Arginine was the signature residue of this site, recurring along the helices of the target, a MarR-type helix-turn-helix protein from Streptomycetaceae. The binder was a helical miniprotein of 87 residues. Every structure here was computed, and every statement about binding came from a predicted rating of the interface, not from a measurement.

Target sequence: MTAAADPRPPQQPPGADRVAEASAELRALAGRLIRRLRHAARADVTDSQAGVLSRLERHGPATIVALARAEMVRPQSMGATLAALEELGLVERGAHPTDRRQVVMSLTEDGRARLTKLRRLREGWLYDAITTKLTPDEQAVLVEAVGLLDRIVGDEPPEA

Starting binder sequence: MDFSGMFDYDYFLPAKKYLKYGLEKNDKSYIAQAKEVLEAYNGESPDYKEFAKKVIKLAEDYIKDGSKKEEIELAIEKMEDILYLMI

Predicted starting complex, target first:
């Protein structure tokens, strides 16, 4: 059979109406997914508290003044945030290694554990939902779809 | 329900990249891009809303006369702290 006489029709893309519907549904689904991820990542601490925990984990112990500067808040606000974290047992006070008049704040083991838990809740929910609600074949389709979505939204600024 | 982590990632990651690149290249157009990203910030976190406003003002000062470079560097570090929570 030659292509000129009666070729099998090529596989056709979805029609414009179906693409428009999928686009609208994708926008709605993305919103729902984000809300579910946000719910799964519910934190027992405020964003300011979590930021301090993250800072101390990433950069180690710091003075109250240095933390206030790094978090771009007034020292009085940082003092209140640190007092609340100390009450929760997530940070502790110590002496500055070279100026004993200065107080240095550091994570406790509970503080490190809380930060780990927060990060794992975000990672774990989506992974669990995928692996428990989808068959292996559906998971493979999802992996391919993620690649397509990355192509659609990929337009990152240059790396600094 | 506060799911600010996902929306915050969509704003703070590109804003951080624009600020870093703009300072590295001494190119105010990238600082202006970061400002535009943060002006669109619509997350629910009061803390992050206030932070975004502060960075917008820093960006405006830098675009005007090159001032506030150190404060913008601090803002970049805070964005890294925030993004660490979001993976």
């Amino acid at each position: 059979m030659t292509a000129a006489a009666d070729p099998r029709p090529p596989q056709q893309p979805p029609g414009a109406d179906r693409v428009a519907e999928a686009s609208a549904e994708l926008r709605a689904l993305a919103g729902r997914l984000i809300r579910r991820l946000r719910h799964a990542a519910r934190a027992d601490v405020t964003d300011s508290q979590a930021g301090v925990l993250s800072r101390l984990e990433r950069h180690g112990p710091a003075t109250i003044v240095a933390l206030a500067r790094a978090e771009m808040v007034r020292p009085q606000s940082m003092g209140a945030t640190l007092a609340a974290l100390e009450e929760l047992g997530l940070v502790e006070r110590g002496a500055h290694p070279t100026d004993r008049r200065q107080v240095v704040m550091s994570l406790t083991e509970d503080g490190r554990a809380r930060l780990t838990k927060l990060r794992r809740l975000r990672e774990g929910w989506l992974y669990d939902a995928i692996t428990t609600k989808l068959t292996p074949d559906e998971q493979a389709v999802l992996v391919e779809a993620v690649g397509l979505l990355d192509r659609i939204v990929g337009d990152e600024p240059p790396e600094a | 329900m506060d799911f600010s982590g996902m929306f915050d990632y969509d704003y703070f990651l590109p804003a951080k990249k624009y600020l870093k690149y703009g300072l590295e290249k001494n190119d105010k157009s990238y600082i202006a891009q970061a400002k535009e990203v943060l002006e669109a910030y619509n997350g629910e976190s009061p803390d992050y809303k206030e932070f975004a406003k502060k960075v917008i003002k820093l960006a405006e000062d830098y675009i005007k006369d090159g001032s506030k470079k150190e404060e913008i560097e601090l803002a970049i570090e805070k964005m890294e702290d925030i993004l660490y929570l979001m993976i």

Each design was built on the best so far, called the reference. All substitutions were in the binder.

## Design 1: positions 3, 80 and 85

Phe3Tyr, Glu80Gln and Leu85His were made together. Phe3, in the opening loop, lay against target Leu37 and Arg38. On helix 4, Glu80 formed a salt bridge with target Arg58, and Leu85 touched target Ala50 and Ser54.

The design ranked far lower, with no reliable pose. Losing a charge pair or placing a polar ring at a nonpolar contact may have been responsible.

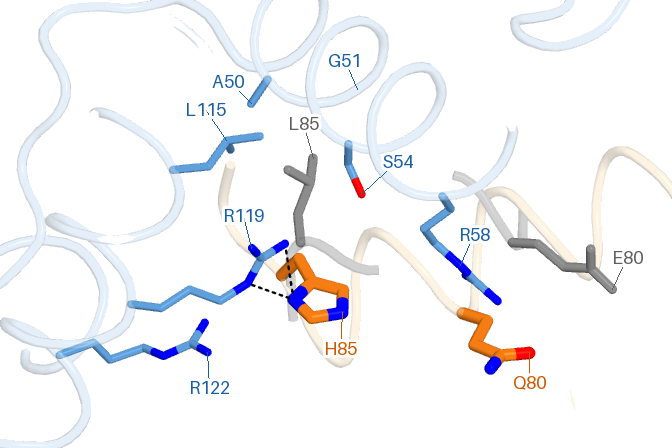
Leu85His and Glu80Gln near target Ala50, Ser54 and Arg58, with old side chains gray, new ones orange and target residues blue. Dashes in these pictures mark polar contacts in a single prediction; the text counts only contacts that most of the models share.

## Design 2: position 3

Phe3Met put a flexible chain in place of the ring that touched target Leu37 and Arg38. Predicted binding was essentially unchanged. Met3 rested on target Gly31 instead, suggesting that the original contacts were dispensable. The starting design remained the reference.

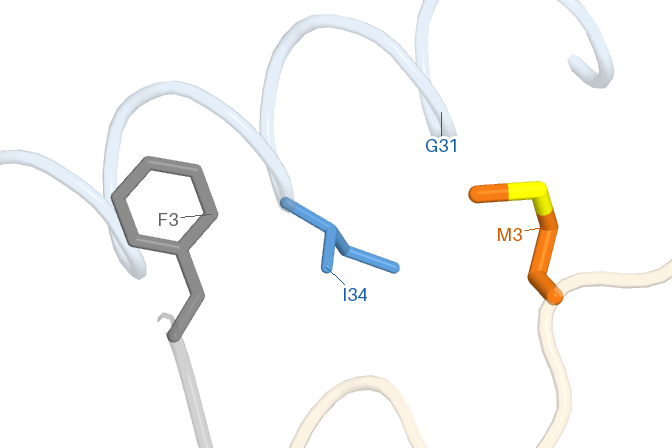
Phe3Met near target Gly31 and Ile34, with the old binder laid onto the new pose.

## Design 3: position 4

Ser4Gly removed a loop side chain that only grazed target Arg38. The calculation was indifferent. Gly4 made no lasting contact, so there had probably been little to lose. It was not kept.

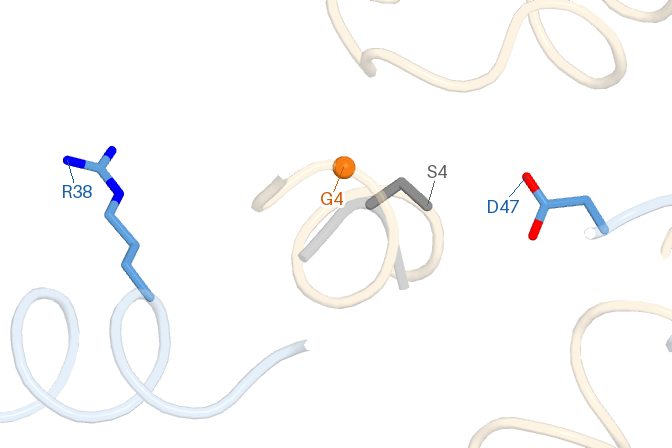
Ser4Gly beside target Arg38 and Asp47.

## Design 4: positions 84 and 87

Tyr84Gln was paired with Ile87Val. Tyr84, on helix 4, lay across target Ser54, Glu57, Arg58 and Arg119, hydrogen bonding to the last. The terminal Ile87 touched target Arg119 and Glu123.

The pair ranked lower and could not be placed with confidence. Loss of the broad aromatic surface was a plausible cause, though neither substitution was tried alone.

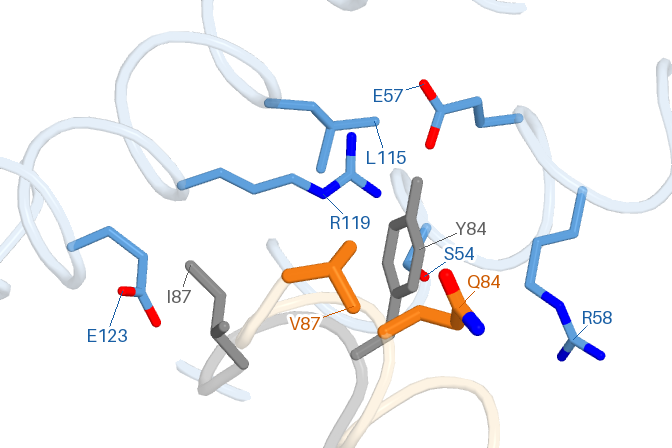
Tyr84Gln and Ile87Val with target Ser54, Glu57, Arg58, Arg119 and Glu123.

## Design 5: position 3

Phe3Tyr, now alone, added a hydroxyl to the ring beside target Leu37 and Arg38. The ranking stayed about level, and the reference stood. Tyr3 retained only the Leu37 contact. This tolerance pointed to position 80 or 85 as the trouble in design 1.

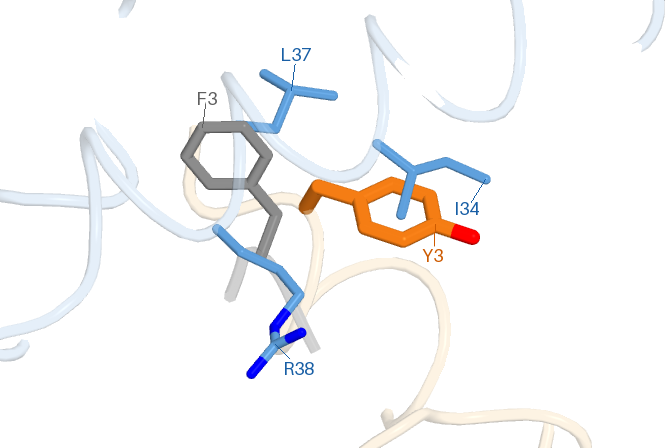
Phe3Tyr near target Ile34, Leu37 and Arg38, with the old binder laid onto the new pose.

## Design 6: positions 14 and 81

Pro14Phe and Asp81Asn came next. Pro14, in helix 1, touched target Pro157. Asp81, on helix 4, formed salt bridges with target Arg55 and Arg58 but sat near the like charge of target Glu71.

Predicted binding was stronger, and this became the reference. Phe14 reached target Pro157 and Pro158. Asn81 hydrogen bonded to target Ser54, Arg58 and the Gly51 backbone, while binder Lys78 gained a salt bridge with Glu71. A neutral amide may have relieved repulsion while preserving polar contacts, but the added ring could also have contributed.

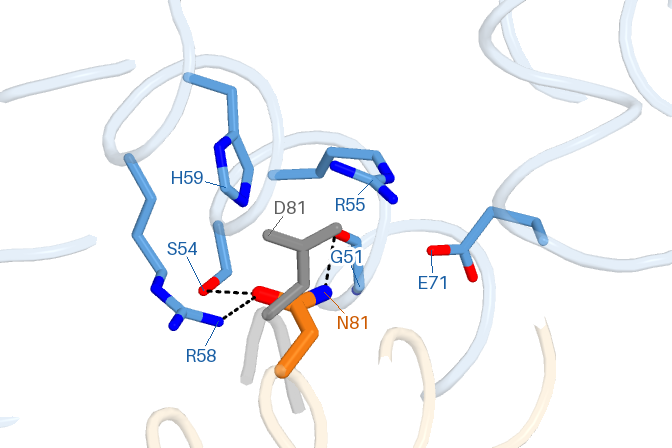
Asp81Asn among target Gly51, Ser54, Arg55, Arg58 and Glu71.

## Design 7: positions 78 and 81

Lys78Ile and Asn81Ala made two helix 4 positions nonpolar. Lys78 had bonded to both the side chain and backbone of target Glu71, and Asn81 to target Gly51, Ser54 and Arg58.

The calculation strongly disfavored the design and found no dependable pose. Neither new side chain could hydrogen bond, which likely left this polar patch without partners.

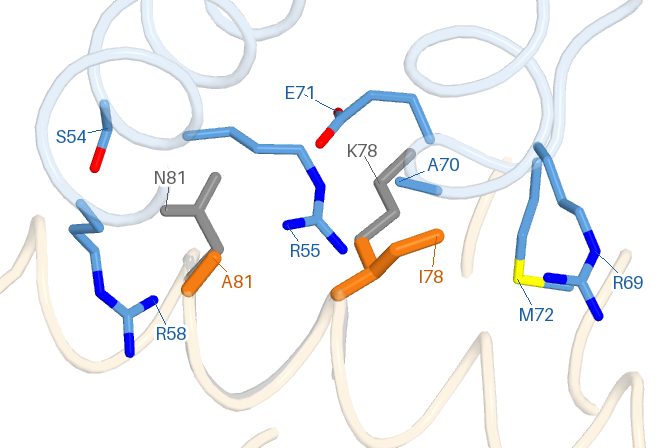
Asn81Ala and Lys78Ile near target Ser54, Arg55, Arg58 and Glu71, with the variant laid onto the earlier pose.

## Design 8: positions 44, 45 and 77

Glu44Gln, Ser45Asp and Glu77Val were combined. In a binder loop, Glu44 brushed target Arg35 and Ser45 hydrogen bonded to target Asp47. Glu77, on helix 4, paired with target Arg55.

Predicted binding was much weaker, and the placement uncertain. An acid facing target Asp47 and a missing salt bridge were both reasonable suspects.

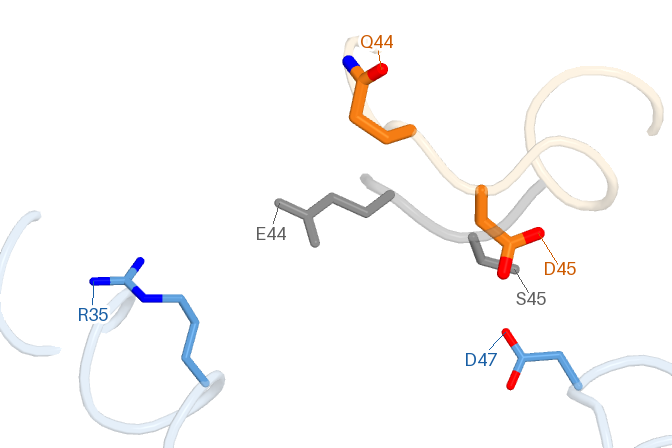
Ser45Asp and Glu44Gln near target Arg35 and Asp47.

## Design 9: positions 7, 14 and 75

This design carried Phe7Asn, Phe14Tyr and Ala75Leu. Phe7, in the opening loop, touched target Ile34, and Phe14 touched target Pro157 and Pro158. Ala75, on helix 4, met target Met72.

It ranked far below the reference, without a credible pose. Leucine might have crowded Met72, but no contacts were available to separate the causes.

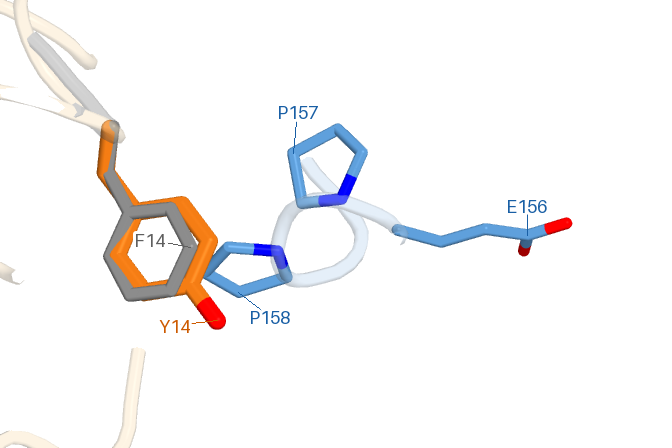
Phe14Tyr near target Glu156, Pro157 and Pro158, with the variant laid onto the earlier pose.

## Design 10: positions 3, 86 and 87

Phe3Tyr returned with Met86Phe and Ile87Gln. In the reference, Phe3 and Ile87 no longer held steady contacts, and Met86, ending helix 4, just reached target Arg122.

The calculation favored the trio, and all three were carried forward. Phe86 packed against Arg122, Gln87 skimmed target Arg119 and Glu123, and Tyr3 had no regular partner. Binder Glu77 also gained a salt bridge with target Arg58. Aromatic rings pack well against arginine, a possible explanation, although Met86Phe was not isolated.

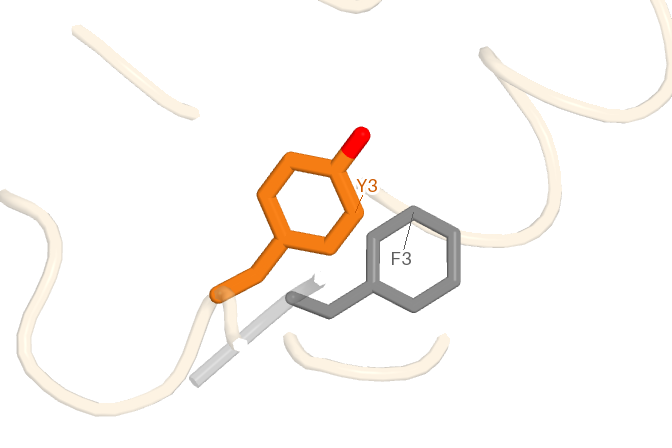
Phe3Tyr, with no target residue close enough to be drawn.

## Design 11: position 85

Leu85Trp enlarged the helix 4 residue that touched target Ala50 and Ser54. The design ranked higher and became the reference.

Trp85 kept those contacts and extended to target Ala43, Val45, Leu53, Leu115 and Leu118, while its backbone hydrogen bonded to target Arg122. Binder Phe86 lost its packing on that arginine. The indole apparently filled a hydrophobic pocket that leucine had only entered, and the gain could be traced to this one substitution.

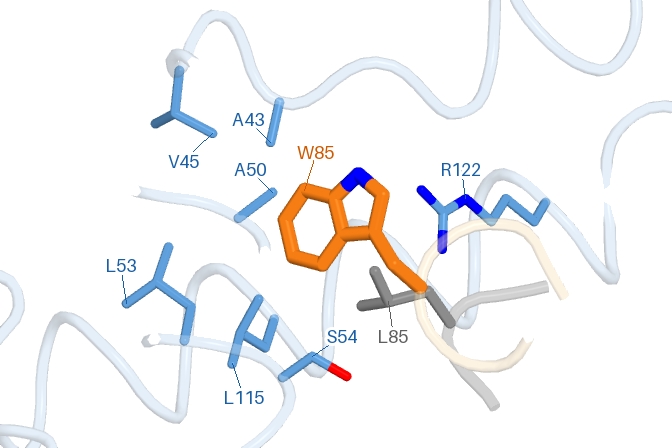
Leu85Trp among target Ala43, Val45, Ala50, Leu53, Ser54, Leu115 and Arg122.

## Design 12: positions 86 and 87

Phe86Tyr and Gln87Arg altered the binder's tip, where Phe86 grazed target Arg122 and the Gln87 backbone hydrogen bonded to it. Predicted binding hardly moved, and neither was kept. Tyr86 leaned on target Arg38, and the Arg87 backbone bonded to target Arg119. The tip seemed able to trade partners at little cost.

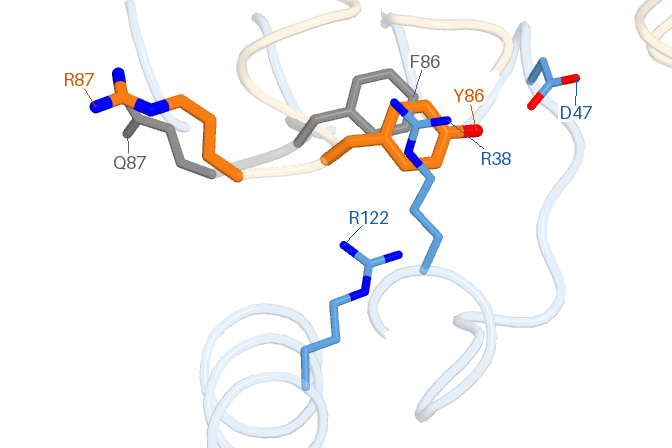
Gln87Arg and Phe86Tyr with target Arg38, Asp47 and Arg122.

## Design 13: positions 7 and 81

Phe7Gly accompanied Asn81Asp. Phe7 lay against target Ile34 and Arg38. Asn81 was by now hydrogen bonded to target Gly51, Ser54, Arg55, Arg58 and Glu71.

The ranking fell sharply, and no trustworthy pose emerged. Aspartate could not donate hydrogen bonds as the amide had, and it restored a negative charge near Glu71. The starting design had accommodated Asp81, however, and glycine may also have loosened the loop.

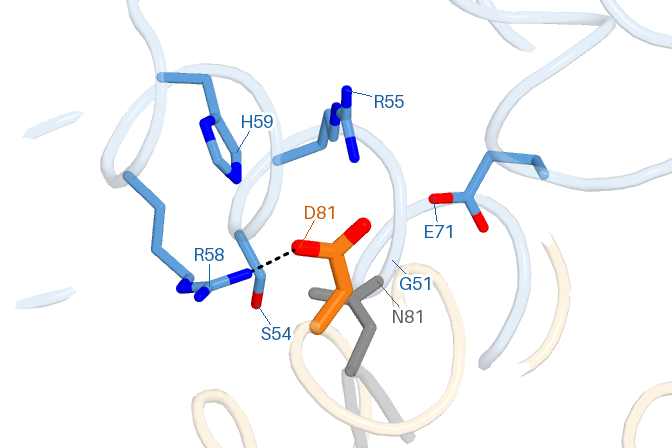
Asn81Asp among target Gly51, Ser54, Arg55, Arg58 and Glu71.

## Design 14: position 78

Lys78Glu reversed the charge of a residue that rested on target Glu71 and hydrogen bonded to its backbone. This alone made predicted binding far weaker and left the pose unresolved. Glutamate presumably both lost the hydrogen bond and repelled Glu71, despite the arginines nearby.

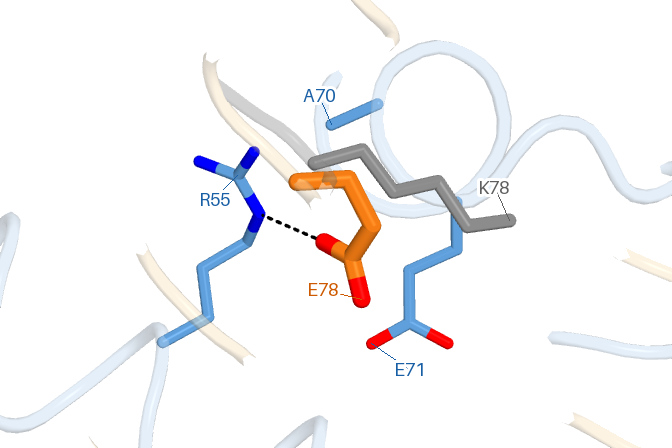
Lys78Glu near target Arg55, Ala70 and Glu71.

## Design 15: positions 81, 84 and 85

Asn81His, Tyr84Asp and Trp85Met changed one face of helix 4. Asn81 held its polar network, Tyr84 lay on target Glu57, Arg58 and Arg119, and Trp85 occupied the pocket.

The combination was heavily disfavored by the calculation, with no convincing pose. Histidine might have fitted the network poorly, aspartate could have repelled Glu57, and methionine offered less pocket-filling bulk. Their separate effects were unknown.

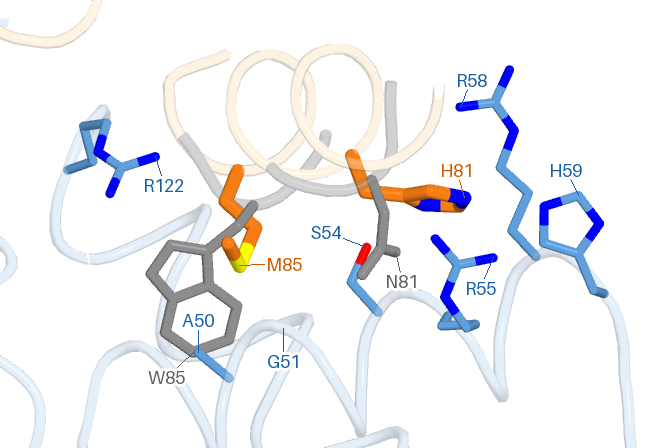
Trp85Met and Asn81His near target Ala50, Ser54, Arg55, Arg58 and Arg122.

## Design 16: position 7

Phe7Asp put an acid in place of the loop ring that touched target Ile34 and Arg38. The design ranked higher and took over as the reference.

Asp7 formed a salt bridge with Arg38, hydrogen bonded to target His39 and packed against target Arg35. Binder Asp10 gained salt bridges with both arginines, and the binder's Gly5 backbone bonded to Arg35, although Asn81 lost its hydrogen bonds to target Ser54. This basic patch seemed better served by a complementary charge than by nonpolar packing.

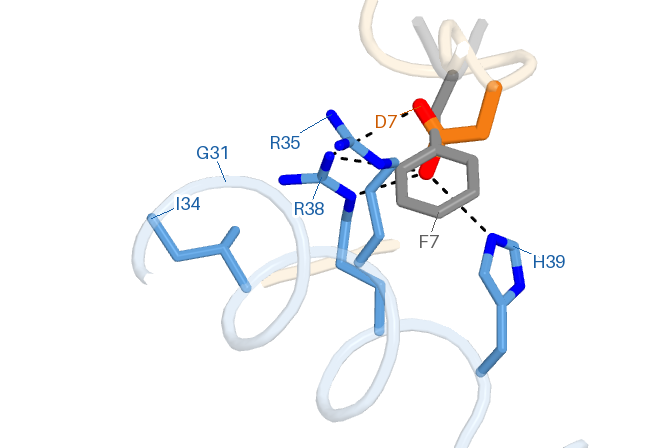
Phe7Asp near target Ile34, Arg35, Arg38 and His39.

## Design 17: positions 5 and 7

Gly5His was combined with Asp7Gly. The Gly5 backbone had bonded to target Arg35, and Asp7 had engaged target Arg35, Arg38 and His39.

Predicted binding was weaker, so the reference stood. Neither new residue held a steady contact, and binder Phe86 lost its packing on Arg38. Removing the carboxylate was a likely cause, though histidine might also have disturbed the loop.

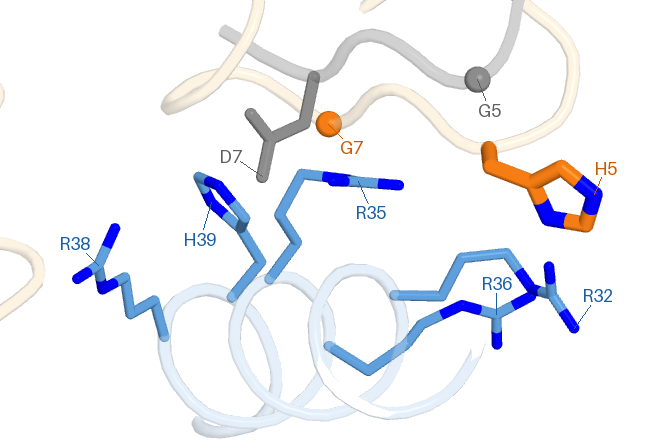
Asp7Gly and Gly5His near target Arg35, Arg38 and His39.

## What the predictions favored

Design 16 was the best overall, ranking far above the start with a confidently predicted interface. It carried Phe3Tyr, Phe7Asp, Pro14Phe, Asp81Asn, Leu85Trp, Met86Phe and Ile87Gln.

Final binder sequence: MDYSGMDDYDYFLFAKKYLKYGLEKNDKSYIAQAKEVLEAYNGESPDYKEFAKKVIKLAEDYIKDGSKKEEIELAIEKMENILYWFQ

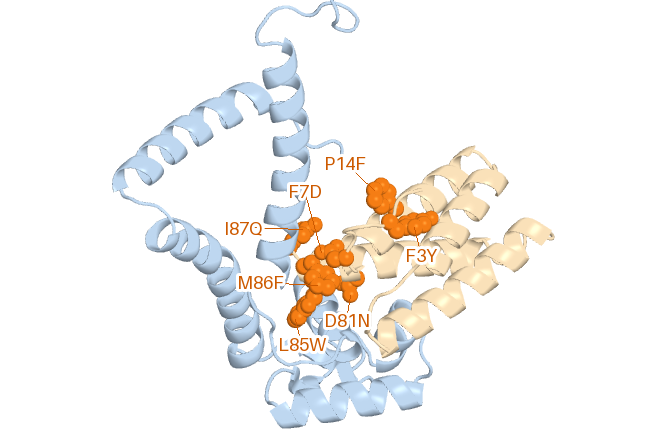
The final complex, with the target pale blue, the binder pale orange and side chains that differ from the start as orange spheres.

Helix 4 carried much of the modelled interface. Single substitutions gave the clearest support for a large aromatic at binder position 85, in the pocket around target Leu53, Leu115 and Leu118; lysine at 78, facing target Glu71; and aspartate at 7, joining binder Asp10 against target Arg35 and Arg38.

Combined substitutions more tentatively supported a neutral amide at 81, between target Arg55, Arg58 and Glu71; an aromatic at 84, across target Glu57 and Arg58; an acid at 77, for target Arg55 and Arg58; and a small residue at 75, beside target Met72. Binder positions 3, 4, 86 and 87 appeared tolerant of the replacements tried.

The predictions favored acids directed at the target's arginines, but argued against one at binder position 78 and, less certainly, at 45, 81 and 84, where target carboxylates lay close. They also argued against stripping the hydrogen bonding side chains from 78 and 81 together.